# Nanobody variants against DNA polymerase III subunit epsilon

## The sequences and the site

The target, DNA polymerase III subunit epsilon from Aeromonadaceae: MLPLKRLWLARKFADSPWRHLFEPYRGDEIIAIDTETTGLDPRRADVLTIAAVPIRGRRVLTSQRLELTLGASPKLTGDSIRIHGLRHQDLGEGSPTHEALGRLLGFIQNRPLLGYHVRFDIAILSRLTREQFGFELPNRHIELAHLYRRRQLRQNPEIDPNLDFEHMARQLKVPLLARHTAFGDALTTALMYLALAPEPTLNRR

The starting nanobody: QLQLVESGGGLVQAGGSMRLSCAASYNIRYFAMGWHRQAPGKQRELVAKIDGLIIDNADSVKGRFTISRDNTKNTVYLQMNSLKVEDTAVYYCAAYSPFLEKTYWGQGTQVTVSS

A model of the two together, with the target as the first chain:
Amino acid sequence: MLPLKRLWLARKFADSPWRHLFEPYRGDEIIAIDTETTGLDPRRADVLTIAAVPIRGRRVLTSQRLELTLGASPKLTGDSIRIHGLRHQDLGEGSPTHEALGRLLGFIQNRPLLGYHVRFDIAILSRLTREQFGFELPNRHIELAHLYRRRQLRQNPEIDPNLDFEHMARQLKVPLLARHTAFGDALTTALMYLALAPEPTLNRR
Amino acid sequence: QLQLVESGGGLVQAGGSMRLSCAASYNIRYFAMGWHRQAPGKQRELVAKIDGLIIDNADSVKGRFTISRDNTKNTVYLQMNSLKVEDTAVYYCAAYSPFLEKTYWGQGTQVTVSS
Repeated sequence: MLPLKRLWLARKFADSPWRHLFEPYRGDEIIAIDTETTGLDPRRADVLTIAAVPIRGRRVLTSQRLELTLGASPKLTGDSIRIHGLRHQDLGEGSPTHEALGRLLGFIQNRPLLGYHVRFDIAILSRLTREQFGFELPNRHIELAHLYRRRQLRQNPEIDPNLDFEHMARQLKVPLLARHTAFGDALTTALMYLALAPEPTLNRR
Repeated sequence: QLQLVESGGGLVQAGGSMRLSCAASYNIRYFAMGWHRQAPGKQRELVAKIDGLIIDNADSVKGRFTISRDNTKNTVYLQMNSLKVEDTAVYYCAAYSPFLEKTYWGQGTQVTVSS
């Protein structure tokens, strides 16, 4: 997010619950995030579930995780497989989507977001937050695949590393947990991050 | 890197049916998948694309061709019904990653529709 846009948004939302989202983050936490969606085009796809798991130093804080199911209108939950697109729900204050995104924003705050193909998650969530609150996600993001690629190329610059999620997990000796759920994939992502970035300054007693 | 291998092409009479398969070397869940074709002297064109629950078909094949995928087999299919001579082309499997801004292509399989 451009610095001037951040300042303008901080002023616009100064009297709202969201004012801290636009401040620079100065802590040591990272949020591992993953979404389950109806497709991979952030302009067309709907979000089905969201998981967010904090990382602080060398610890994955699984007891402090957030798990959300979107499109949670009671009228639509039983028919989600019959394709009532979540985008056709009423979008506004008091709607299930608005409330779920508000919980997400309050949980992640201004912390950096870590993910596998994280620009997709940022793009699809930003479309929703733009629609519901008038702003895109301002958070910095960390791409797991780029971290893995850099490490592989540092060890052997002549390879074309395999960036498949399961391949990376096996190479880093990280267990694949509850595959194809937002929480399981977010947790696995967090564990791979720690395997790739063992920062001594992140450890505390 | 992801590799795609097409199969199922060949010779078929107009009005007939054919099913193309595309086997991927690893997990296709993270890709939108599609079929393109290139007729002699023409540019490669999209035939059908599947992205999760979202399907796009070219107008020229709507109602005749069906794309599907089986993520457990890492395989994408194109069911072609009511084939026309105009459907004669080399058919290419494609995997699209908007995250890498890259498309992976198979080698192609020839489909020839005789009158």

All structures, and all effects on binding, were computed rather than measured. Numbering runs sequentially along each chain and follows no antibody scheme.

The site combined target loops with neighbouring helices and strands. In the binder's CDR1, Y26 lay against target D164, R29 met target H180, and Y30 contacted target Y116, F165 and R179. In CDR2, D51 and L53 hydrogen-bonded to the backbone of the target's T38–L40 stretch, while I54 and D56 engaged target R44. In CDR3, F99 rested on target L40, H117 and F120.

Each round mutated the running best, initially the starting nanobody.

## Round 1: R29Y

When R29Y was applied to the binder, predicted binding went down. R29 had lain against target H180 and hydrogen-bonded to it, whereas the tyrosine variant could not be placed reliably. A rigid, neutral ring may be a poor substitute for arginine's flexible, charged side chain.

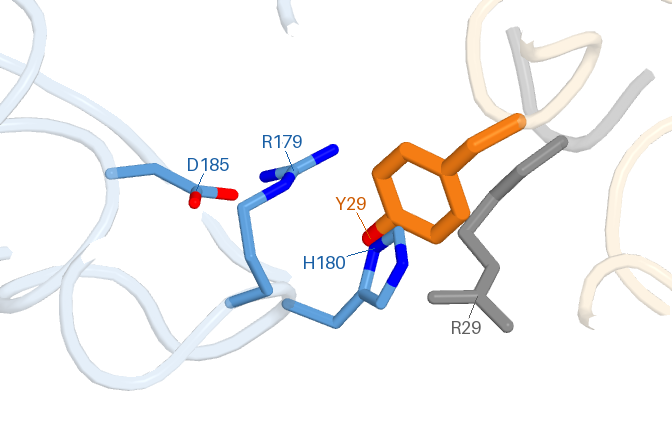
R29Y near target R179, H180 and D185, with the old side chain gray, the new one orange and target residues blue. Here and below, any dashes link polar atoms that lie close in one sampled model; only those that persist from model to model count as bonds in the text.

## Round 2: A32D

The A32D variant was predicted to bind more weakly than the running best. A32, in CDR1, had only grazed target L40, and with aspartate no dependable complex emerged. A carboxylate beside that leucine might lose water without gaining a polar partner.

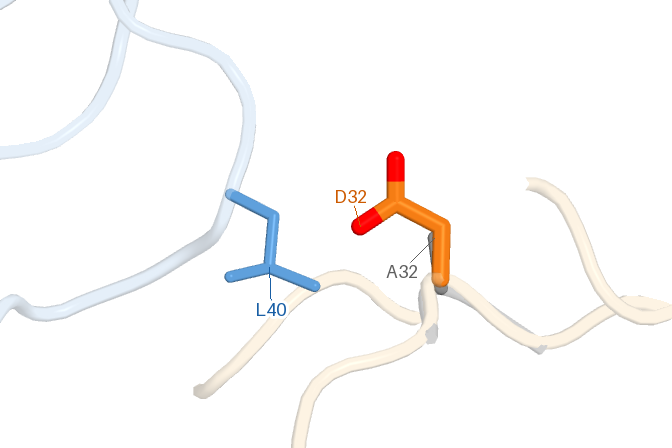
A32D laid onto the earlier design's pose, with target L40.

## Round 3: R29S

Computed binding with R29S worsened, and the binder's position became uncertain. Serine can form hydrogen bonds, but it is uncharged and probably too short to reach target H180 as arginine had.

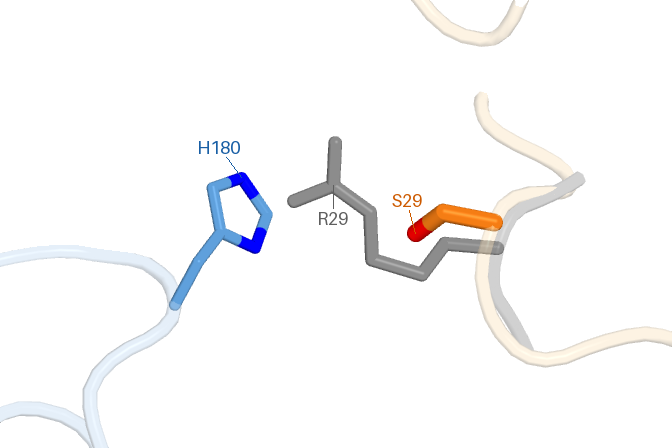
R29S laid onto the earlier design's pose, with target H180.

## Round 4: Y30M/I54L

The Y30M/I54L variant's modelled engagement with the target faded. Y30 had packed against target Y116 and F165 and hydrogen-bonded to target R179, while I54 had leaned on target R44. No clear arrangement replaced these contacts. Methionine lacks tyrosine's ring and hydroxyl, although either mutation could have been responsible.

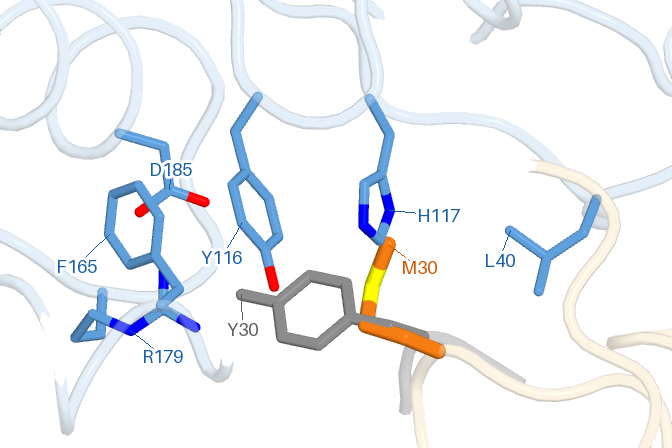
Y30M among target L40, Y116, H117, F165, R179 and D185.

## Round 5: R29L/I54E

R29L/I54E was predicted to disfavor complex formation. Leucine's side chain could not reproduce R29's hydrogen bond to target H180. Glutamate might in principle have paired with target R44, where I54 had rested, but there was no trustworthy structure to support this.

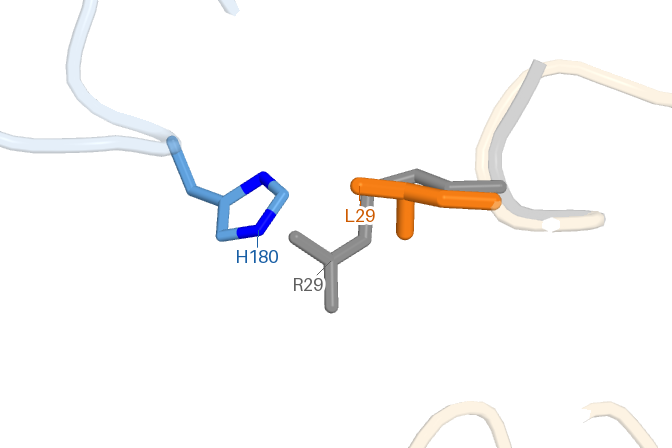
R29L laid onto the earlier design's pose, with target H180.

## Round 6: Y26R/F99L

Y26R/F99L was judged a probably neutral change in predicted binding. R26 kept tyrosine's contact with target D164 and added a salt bridge to it. L99 retained target H117 but exchanged target L40 and F120 for Y116 and A145. As the binder shifted, its N27 hydrogen-bonded to target E166 and its P98 settled on target L40. Gains and losses may have cancelled, and neither mutation was kept.

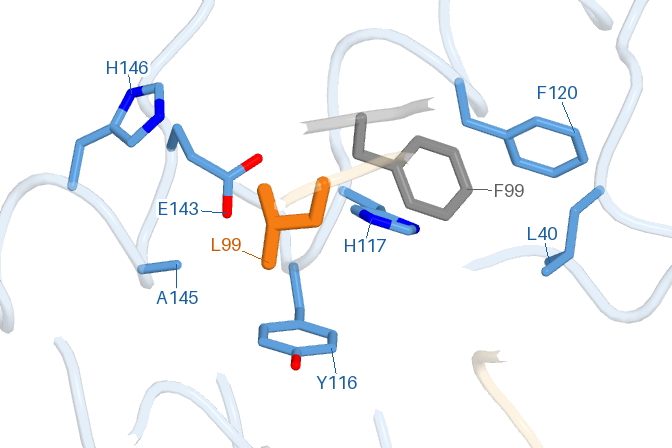
F99L among target L40, Y116, H117, F120, E143, A145 and H146.

## Round 7: F99L/E101R

With F99L/E101R applied, computed binding went down. The pair removed the ring that lay on target L40, H117 and F120, and reversed the charge of binder E101, which had no steady partner. The variant's placement was unresolved, so the two effects could not be separated.

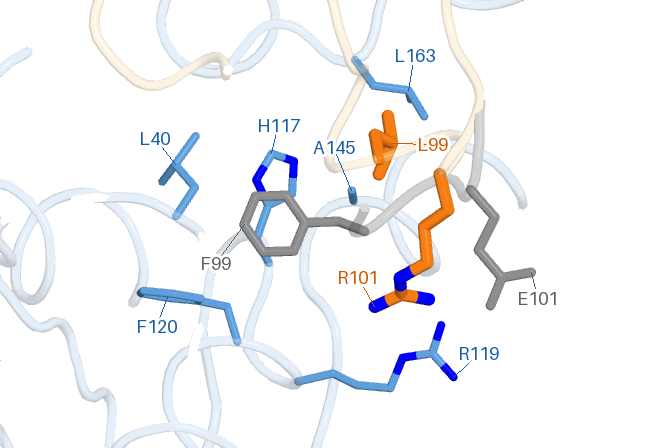
F99L/E101R laid onto the earlier design's pose, with target L40, H117, R119, F120, A145 and L163.

## Round 8: D56Y

The D56Y variant was expected to show weaker binding than the running best. D56 had formed a salt bridge with target R44, and the variant found no convincing fit. Losing that charge pair was a plausible cause, as was tyrosine's bulk.

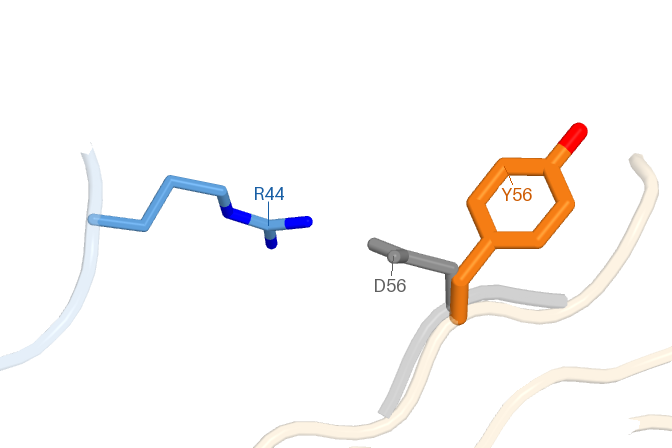
D56Y laid onto the earlier design's pose, with target R44.

## Round 9: R29A/P98I

Predicted binding with R29A/P98I worsened, leaving no well-defined complex. Alanine removed the group that had reached target H180. Binder P98 had only brushed target L40, but replacing proline could also have loosened CDR3. The starting nanobody remained the running best.

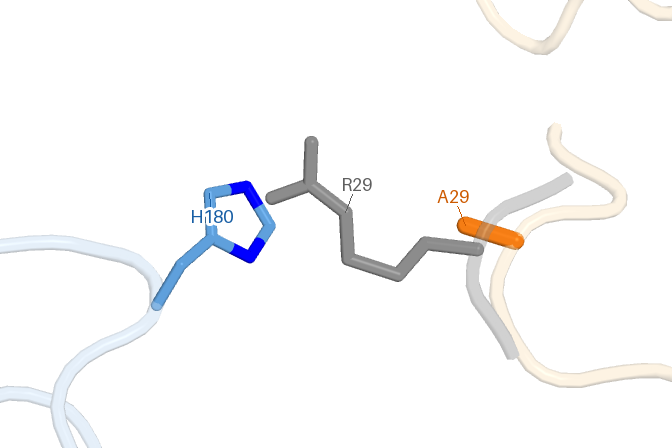
R29A beside target H180.

## Round 10: L53E/F99L

The L53E/F99L variant's computed engagement weakened, and its orientation was uncertain. L53 had packed against target T38 and I83 and shared a backbone hydrogen bond with T38. Glutamate could still make that bond, but its charge probably suited the isoleucine poorly. Losing F99's ring may also have contributed.

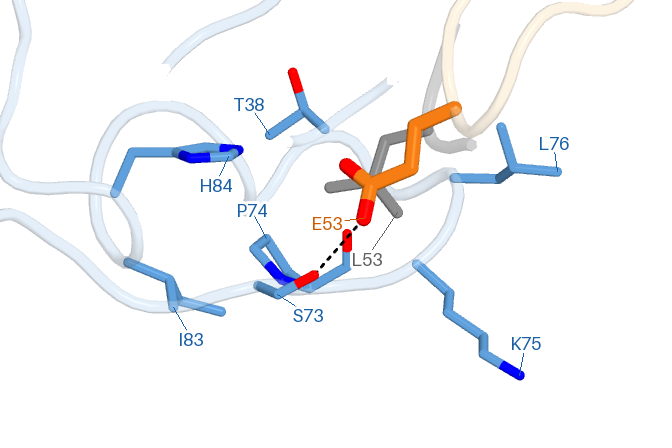
L53E near target T38, S73, P74, K75, L76, I83 and H84.

## Round 11: F31Y

F31Y was predicted to favor complex formation and became the running best. F31 had lightly touched target L40; tyrosine did the same and also brushed target D164.

The larger changes came elsewhere as the binder shifted. Its R29 stopped packing against target H180, gaining a salt bridge to target D34 and a hydrogen bond to the backbone of target T35. Binder Y26 reached target E166, while I54 and D56 let go of target R44. The added hydroxyl may thus have favored an orientation that made better use of R29's charge.

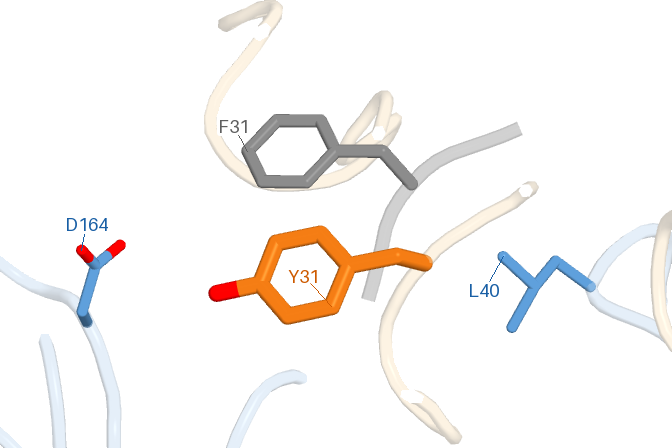
F31Y with target L40 and D164.

## Round 12: Y26N/A32I

Y26N/A32I gave what was probably a better binder, by prediction, and both mutations were carried forward. Y26 had rested on target E166. The smaller asparagine packed against target D164 and E166 and hydrogen-bonded to target D164 and R170, and binder N27 also settled against E166. An amide both donates and accepts hydrogen bonds, which suits such a mixed-charge patch. I32, like alanine, merely skimmed target L40, but neither mutation was tested alone.

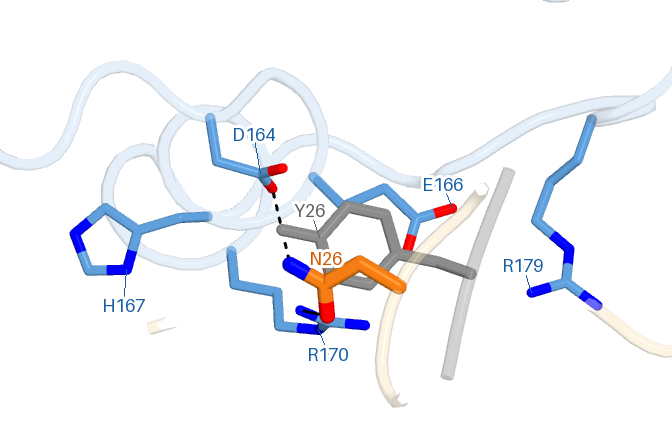
Y26N among target D164, E166, H167, R170 and R179.

## Round 13: Y30R/F99L

When Y30R/F99L was applied, modelled binding dropped. Y30 by now hydrogen-bonded to target D185; arginine made this a salt bridge and stayed against target Y116 and F165. F99 now covered target Y116, H117, E143 and A145, but leucine lost E143 and A145.

The binder shifted, bringing its I32 against target L40 and its D51 into a hydrogen bond with the backbone of target D41. However, binder N26 and N27 lost their hydrogen bonds, and binder K49 approached the like-charged target R44. These costs apparently outweighed the gains.

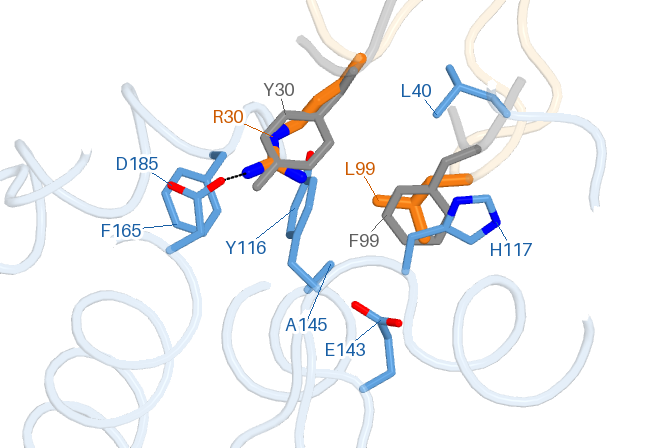
Y30R/F99L with target L40, Y116, H117, E143, A145, F165 and D185.

## Round 14: I55A/F99L

The I55A/F99L variant was predicted to bind less strongly than the running best. Binder position 55 had no steady target contact before or after. L99 again kept target Y116 and H117 but lost E143 and A145. Reduced packing was a plausible explanation, though alanine could have altered CDR2 indirectly.

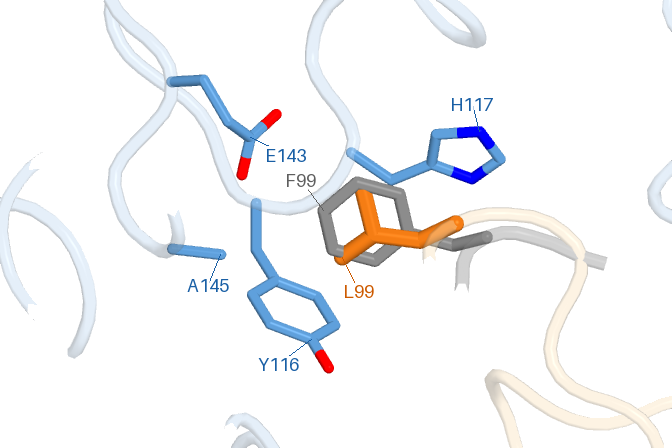
F99L with target Y116, H117, E143 and A145.

## Round 15: F99K

Computed binding with F99K worsened sharply. Phenylalanine had spanned target Y116, H117, E143 and A145, and the lysine variant had no reliable placement. Despite the nearby glutamate, this patch seemed to prefer a flat, nonpolar ring to a positive charge.

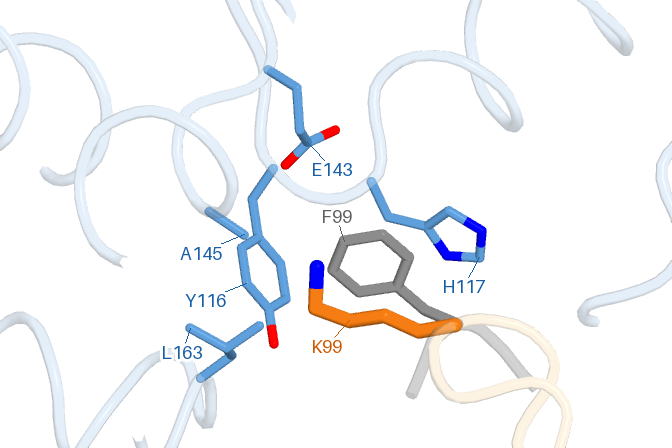
F99K with target Y116, H117, E143, A145 and L163.

## Round 16: Y31E/F99Y

The Y31E/F99Y variant's predicted engagement fell steeply, and no credible complex emerged. In the running best, Y31 hydrogen-bonded to target D164, which glutamate would probably repel. Y99 added a hydroxyl to the ring lying on target Y116, H117, E143 and A145. Either change could have been costly.

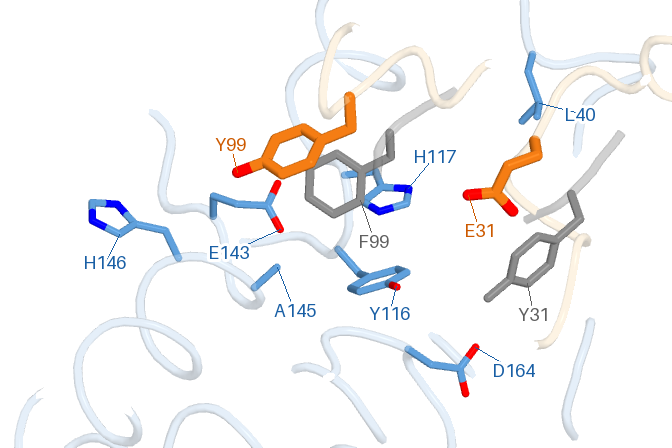
Y31E/F99Y with target L40, Y116, H117, E143, A145, H146 and D164.

## Round 17: N27H/F99Y

N27H/F99Y was computed to disfavor complex formation strongly. H27, like asparagine, touched and hydrogen-bonded to target E166. Y99 kept target H117 and hydrogen-bonded to target H146, but left Y116, E143 and A145.

The binder moved, and its Y30 and I32 gained packing on target H117 and L40, respectively. Its N26 lost the bonds to target D164 and R170, while its R29 lost the bond to target T35 and neared the positive target R179. Accommodating the hydroxyl may have displaced CDR1, although histidine's role was not isolated.

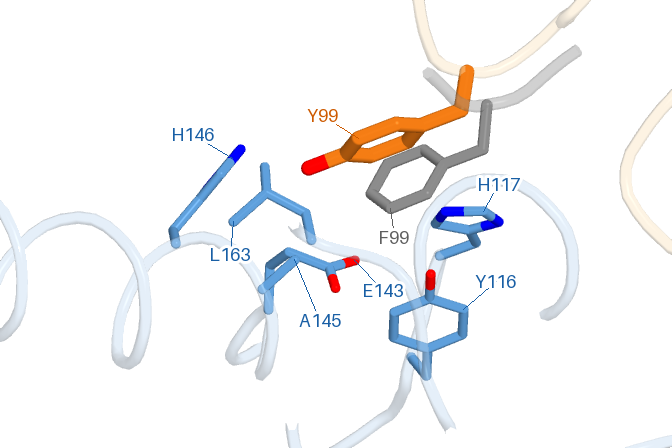
F99Y with target Y116, H117, E143, A145, H146 and L163.

## Round 18: N27Y/G52N

N27Y/G52N was predicted to be a probable improvement, and both mutations were kept. Y27 preserved the hydrogen bond from its backbone to target E166, while its side chain packed against target R179 instead. In CDR2, G52 had only grazed target T38 and G39; asparagine rested on T38 and hydrogen-bonded to the backbone of target T37. Aromatic rings lie well against arginine, and amides suit exposed backbone, so either or both may have helped.

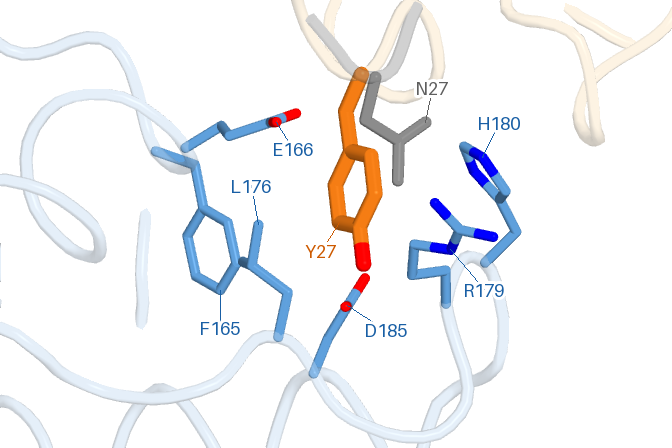
N27Y among target F165, E166, L176, R179, H180 and D185.

## The overall best: Y26N/N27Y/F31Y/A32I/G52N

This design had a confidently modelled interface and far better predicted binding than the start.

Its sequence: QLQLVESGGGLVQAGGSMRLSCAASNYIRYYIMGWHRQAPGKQRELVAKIDNLIIDNADSVKGRFTISRDNTKNTVYLQMNSLKVEDTAVYYCAAYSPFLEKTYWGQGTQVTVSS

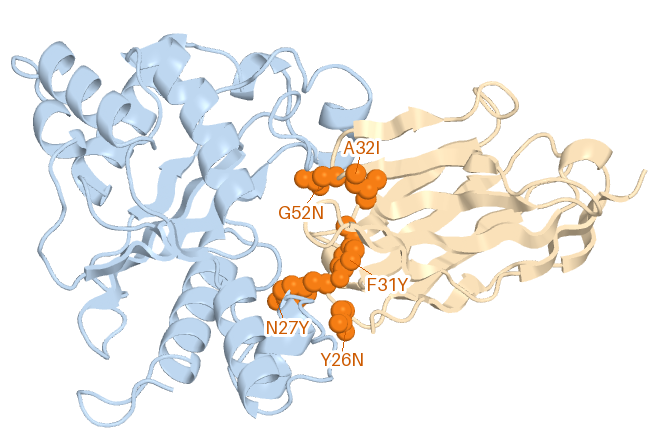
The whole final complex, with the target pale blue, the binder pale orange and side chains that differ from the start as orange spheres.

## What this target wants from a binder

The predictions favored a CDR1 that complemented the target's acidic residues. Binder R29 formed salt bridges with target D34 and D185, N26 and Y31 hydrogen-bonded to target D164, and Y30 combined aromatic packing with a bond to target D185. Y27 added a ring against target R179.

In CDR2, they favored polar D51 and N52 bonding to the target's T37–L40 backbone, with nonpolar L53 and I54 against target T38. In CDR3, they favored phenylalanine at 99, flanked by P98 on target L40 and L100 on target L163, with K102 paired to target D160.

The predictions argued against replacing binder R29, or placing aspartate at 32 or lysine at 99. Leucine or tyrosine at 99, substitutes for Y30, and glutamate at 31 or 53 also looked unpromising, though these were tested only alongside other mutations. A new salt bridge or hydrogen bond did not appear to pay when the accompanying shift broke CDR1's hydrogen bonds.